Reading a nanobody interface on a DUF2019 protein

A phenylalanine on one helix of the DUF2019 domain-containing protein from Thermogutta sp. lies against several side chains of the starting nanobody. Nearby, the nanobody's CDR3 reaches across neighbouring helices, and its framework meets a tryptophan in a target loop. Every structure and binding outcome here comes from a computer prediction, and none is measured.

Target sequence: MEINDLEKLVQDYRTAALQTGLWNDAENANQAHDRLHKLYKILRTTPEGQEAISRLMADSDPYVRLWAASHSLFWKPDDARKVLEQIAACGGLLGFDAEMVLKEFDAGRLTFDY

Starting nanobody: QVQLQESGGGLVQPGGSLRLSCAASGRTISTDDMSWFRQAPGKEREFVAVADGRYGSTFYADSVQGRFTVSRDDAKNTVYLQMNSLKPEDTAVYYCAILKPRGVINIIDYWGQGTQVTVSA

Residues are numbered sequentially along each chain, without an antibody numbering scheme. Each trial makes one substitution in the working design, the best nanobody so far, and is judged against it.

1. In CDR3, R102 hydrogen-bonds to target N30, rests against N30 and H33, and forms a salt bridge with D34. What does R102A do? Predicted binding is weaker. The alanine holds no lasting contact and the nanobody shifts, trading some contacts for others. A methyl group is probably too short to reach this helix.

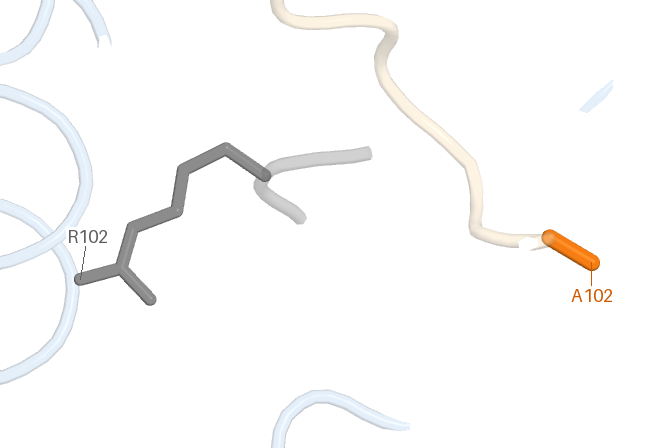
R102A, with the old binder laid onto the new pose and no target residue near enough to draw; close-ups show the old side chain in gray, the new in orange and target residues in blue. Here and below, any dashes link polar atoms that lie close in one sampled model; a bond that most other predictions lack is treated as absent in the text.

2. How does R102E fare, reversing the charge that faces target N30, H33 and D34? It is predicted to be severely damaging, and the nanobody can no longer be placed reliably. Repulsion between the glutamate and D34 is a plausible cause. The starting sequence remains the working design.

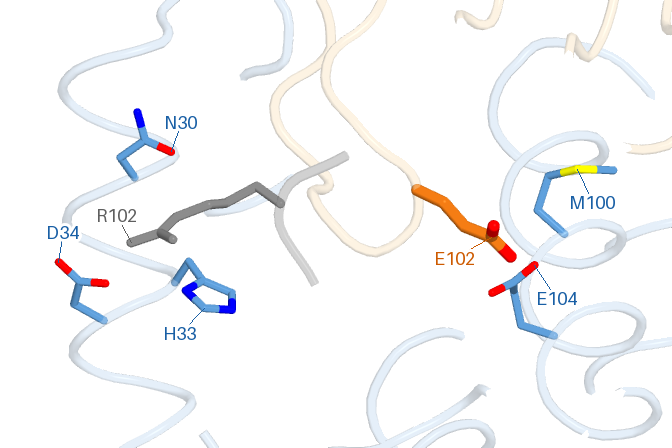
R102E, laid onto the earlier design's pose, with target N30, H33, D34, M100 and E104.

3. S57 in CDR2 only grazes target E99, M100 and K103. What follows when S57T adds a methyl group? The variant outperforms in silico and becomes the working design. The threonine brushes target F96, and binder I107 gains target A29, while binder R102 and I105 lose their packing against target N30 and T20, respectively. Such small shifts do not clearly explain the gain.

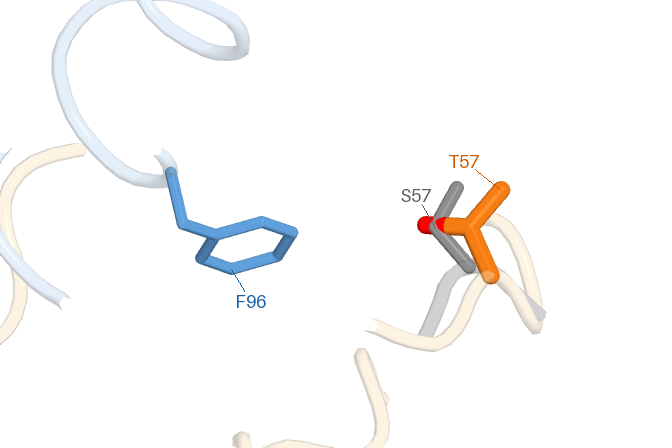
S57T beside target F96, with the old binder laid onto the new pose.

4. Y55 in CDR2 lies against target M100, K103 and E104 and hydrogen-bonds to E104 and R109. How does Y55K suit these mostly charged neighbours? Predicted binding is far weaker. The lysine keeps none of those contacts and puts a positive charge near target R109. Lost ring packing and repulsion probably both contribute.

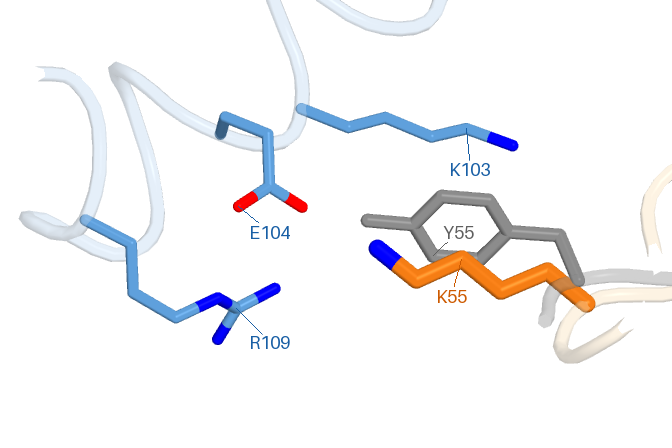
Y55K with target K103, E104 and R109, the old binder laid onto the new pose.

5. In the working design, R102 hydrogen-bonds to target N30 and leans on H33. What comes of R102Y? It is expected to enhance affinity and is carried forward. The tyrosine keeps a hydrogen bond to N30 and lies against target N30, H33 and Y114. A broad ring seems to fill this spot better than a flexible chain, and a positive charge appears unnecessary.

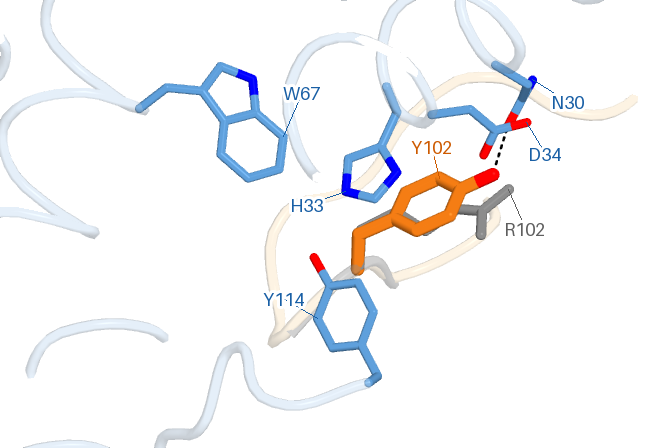
R102Y with target N30, H33, D34, W67 and Y114.

6. I105 in CDR3 sits among target L66, W67 and V101. How does this hydrophobic patch receive I105F? The substitution is expected to reduce affinity sharply, and no dependable binding arrangement emerges. Phenylalanine is also hydrophobic, so its larger, rigid shape is the likely problem.

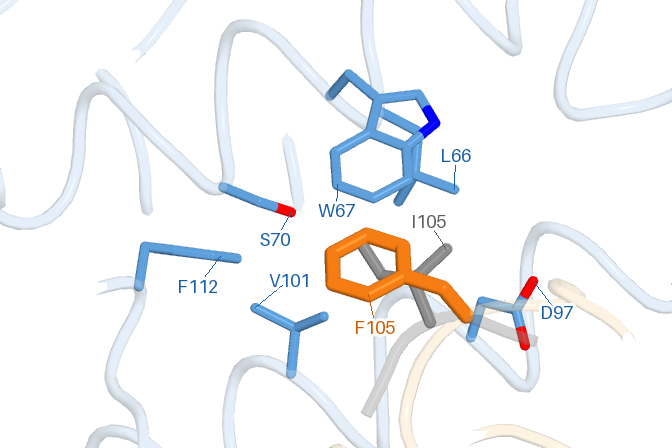
I105F with target L66, W67, S70, D97, V101 and F112.

7. D52 in CDR2 now makes only glancing contact with target F96 and M100. What is the effect of D52S? Predicted binding is stronger, and the serine joins the working design. It still just skims F96, but binder Y55, V104 and N106 gain packing against target F96, L110 and D97, respectively, while binder L99 loses target L93. A small neutral group may suit these nonpolar neighbours better than a carboxylate, which is costly to shield from water.

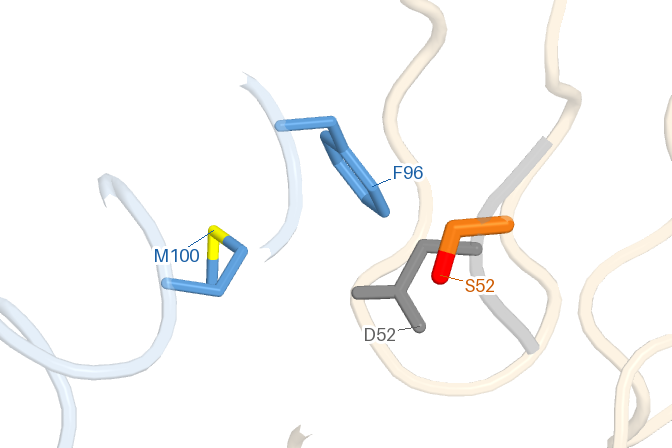
D52S with target F96 and M100.

8. T28 in CDR1 has no persistent contact with the target. What does T28I change? It is predicted to be tolerated, without benefit, so the threonine stays. The isoleucine finds no partner either, presumably because this position lies outside the interface.

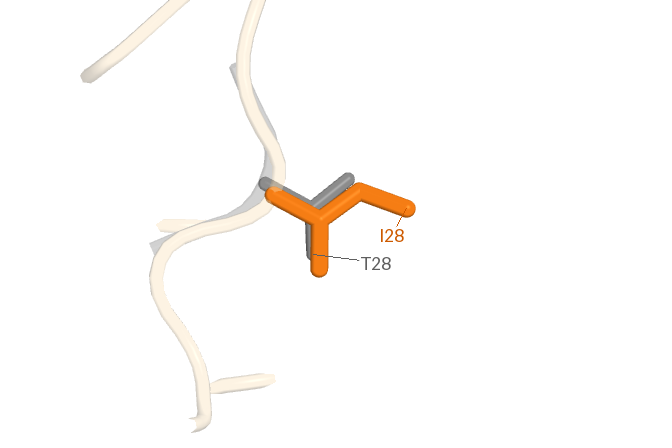
T28I, with no target residue near enough to draw.

9. N106 in CDR3 rests against target D97 and hydrogen-bonds to it through both backbone and side chain. What happens with N106V? Predicted binding is about the same, and the asparagine is kept. The valine preserves the backbone bond and meets target L93. New nonpolar contact, with small adjustments elsewhere, may offset the lost side-chain bond.

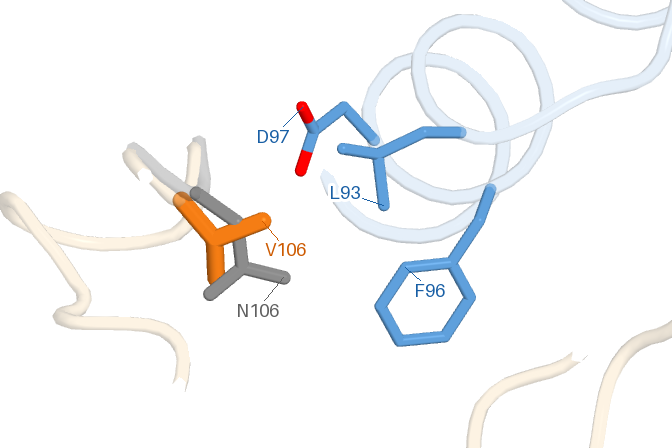
N106V with target L93, F96 and D97.

10. Y102 hydrogen-bonds to target N30 and covers N30, H33 and Y114. How does Y102Q compare? It underperforms in silico. The glutamine hydrogen-bonds to both N30 and H33, yet packs only against H33, and binder N106, I107 and I108 each lose a contact. An extra hydrogen bond apparently cannot replace the ring's surface.

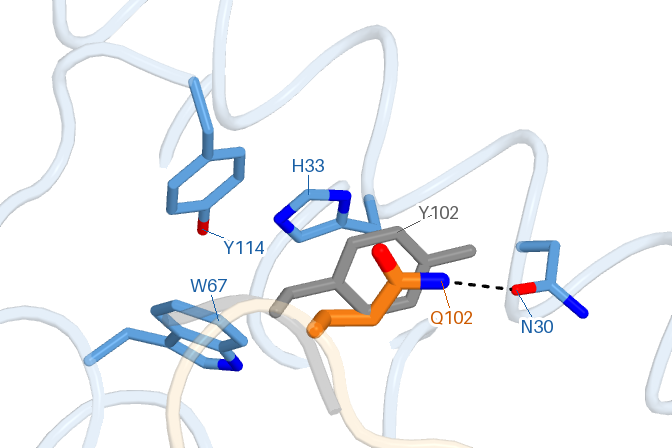
Y102Q with target N30, H33, W67 and Y114.

11. What if Y102P puts a different kind of ring in the tyrosine's place against target N30, H33 and Y114? Predicted binding is much weaker. The proline scarcely reaches Y114, and contacts fall away as far off as binder W111 with target W23. Proline is short and restricts the backbone, so it may also distort CDR3. Y102 stays.

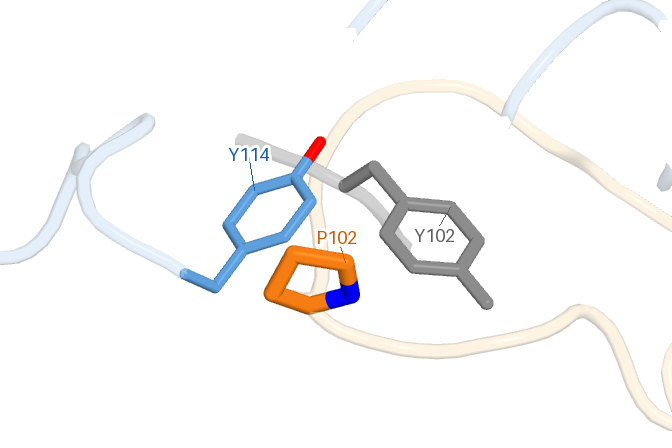
Y102P beside target Y114, with the old binder laid onto the new pose.

12. G103 in CDR3 lightly touches target T111 and Y114. What does gaining a side chain through G103Q bring? The variant performs about equally in silico and is not adopted. The glutamine settles against both residues, but binder Y102 loses Y114, and binder N106 and I108 also give up contacts. The gains and losses seem to cancel.

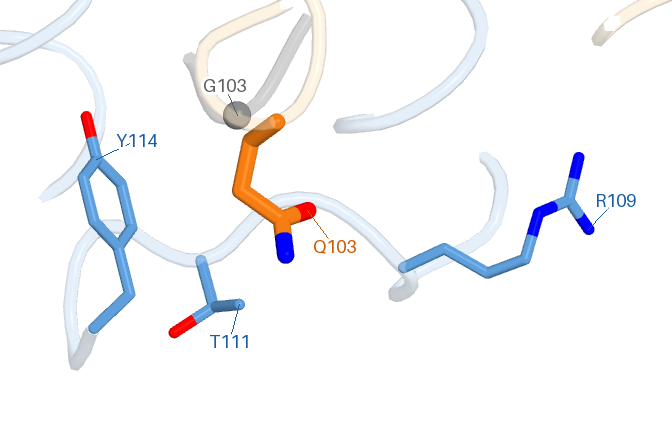
G103Q with target R109, T111 and Y114.

13. D109 in CDR3 sits at the fringe of target A26 and N30. What is the result of D109Y? It is predicted to be neutral, and the aspartate remains. The tyrosine touches the same pair just as faintly, suggesting that neither charge nor bulk matters much at this edge.

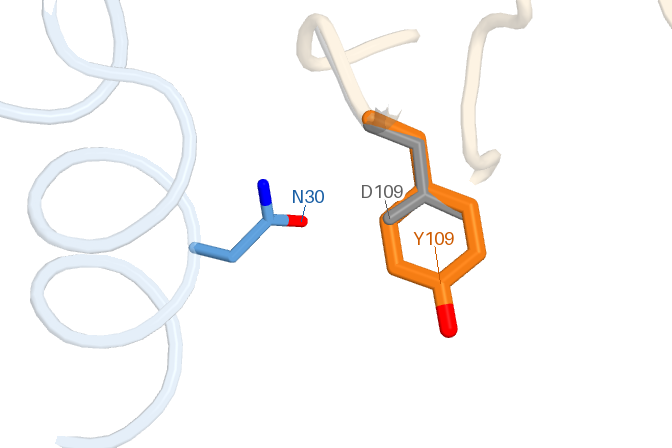
D109Y beside target N30.

14. Y55 now lies against target F96, M100 and E104. What happens when Y55F removes its hydroxyl? The substitution is predicted to be tolerated, with no gain, so the tyrosine is retained. The phenylalanine keeps M100 and E104, though not F96. Set beside the lysine result, this suggests that the ring matters more than the hydroxyl.

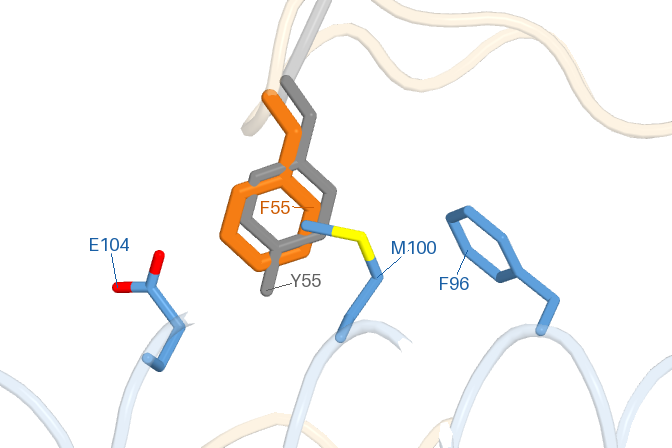
Y55F with target F96, M100 and E104.

15. V104 in CDR3 nestles against target M100, V101, E104 and L110. How does V104Y perform there? It is expected to reduce affinity, and the valine stays. The tyrosine keeps E104 and L110 but loses M100 and V101. The ring is probably too large to sit as deep as valine does.

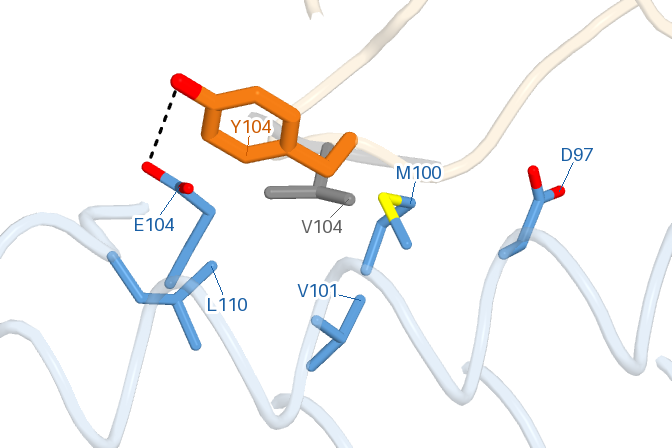
V104Y with target D97, M100, V101, E104 and L110.

16. S52 makes only slight contact with target F96. What does the larger, hydrophobic side chain of S52L do? It is predicted to be highly damaging. The leucine does pack against F96, but binder Y55 loses target F96, M100 and E104. Leucine seems to crowd out the tyrosine, so position 52 appears to favor a residue that is small as well as uncharged.

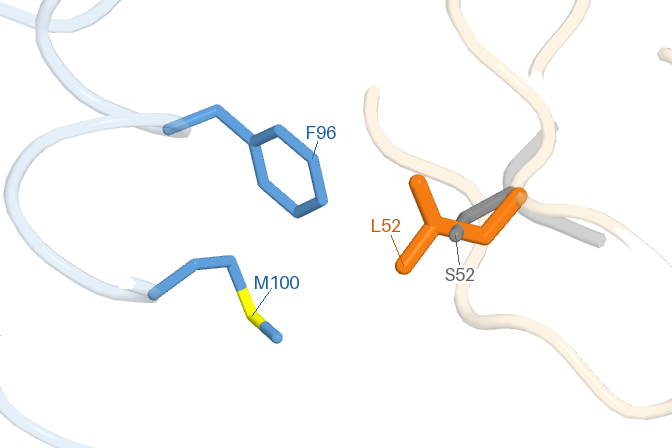
S52L with target F96 and M100.

17. F59 in CDR2 covers target G92 and F96. What comes of F59V? Predicted binding is essentially unchanged, and the phenylalanine is kept. The valine gives up G92 but still meets F96, while binder L99 regains target L93. A smaller hydrophobic group appears sufficient here.

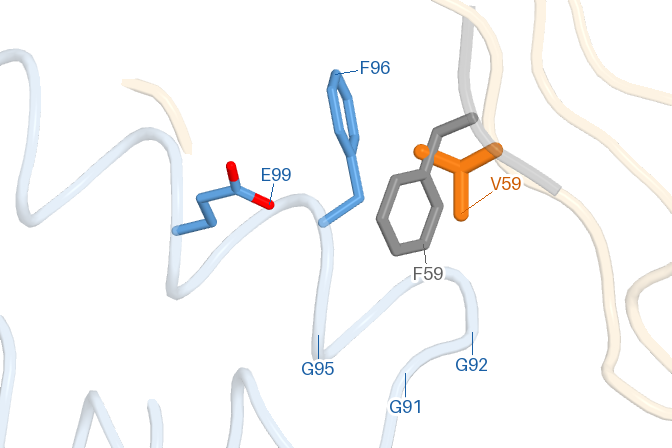
F59V with target G91, G92, G95, F96 and E99.

18. V50 in CDR2 also rests against target F96. How does V50Y fare beside that ring? It underperforms badly in silico. The tyrosine still contacts F96, but binder F47, Y55 and V104 lose target G92, F96 and L110, respectively. Its bulk likely pushes the surrounding interface apart.

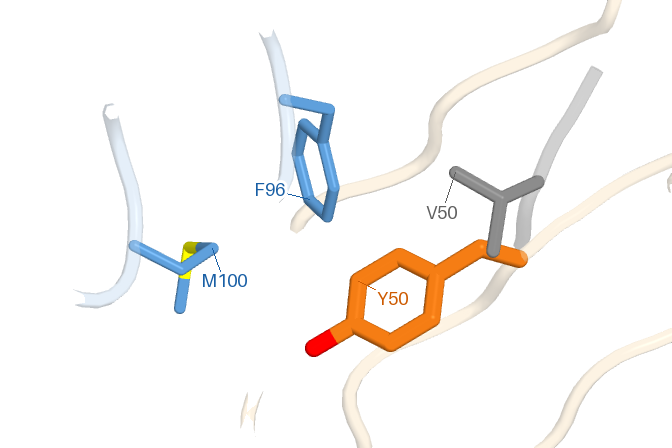
V50Y with target F96 and M100.

The best design overall carries S57T, R102Y and D52S. It far outperforms the starting nanobody in silico, and its interface is predicted with confidence.

Final nanobody: QVQLQESGGGLVQPGGSLRLSCAASGRTISTDDMSWFRQAPGKEREFVAVASGRYGTTFYADSVQGRFTVSRDDAKNTVYLQMNSLKPEDTAVYYCAILKPYGVINIIDYWGQGTQVTVSA

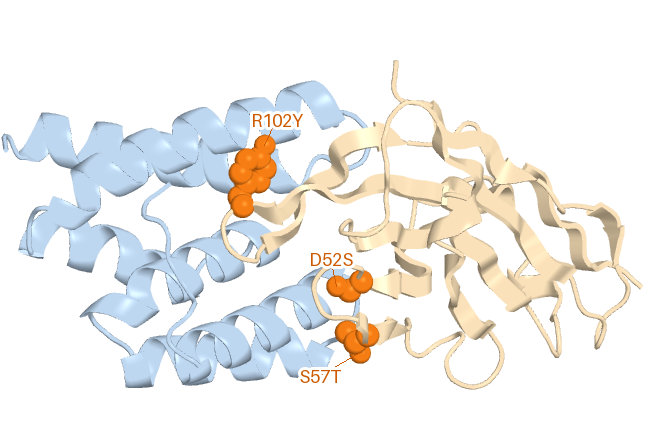
The final complex, with the target in pale blue, the binder in pale orange and the side chains that differ from the start as orange spheres.

Around target F96 and M100, the predictions favor a closely fitted set of binder side chains: compact valine at 50, small neutral serine at 52, an aromatic ring at 55, threonine at 57 and a hydrophobic residue, large or modest, at 59. In CDR3 they favor tyrosine at 102, combining a hydrogen bond to target N30 with packing against H33 and Y114. They also favor branched aliphatic residues at 104 and 105, facing the patch around target L66, W67, V101 and L110.

Binder position 106 keeps its backbone bond to target D97 with either asparagine or valine. Binder I107 and I108 lie along the target stretch from T20 to H33, framework F37 and W111 meet target W23, and framework F47 meets target G92 and L93, though no trial tests these residues. Binder positions 28, 103 and 109 accept the substitutions tried without predicted gain.

The predictions argue against extra bulk at binder positions 50, 52, 104 and 105, against lysine at 55 near target R109, and against short, acidic or backbone-restricting residues at 102. They favor side chains that fit their own space while leaving their neighbours' contacts intact.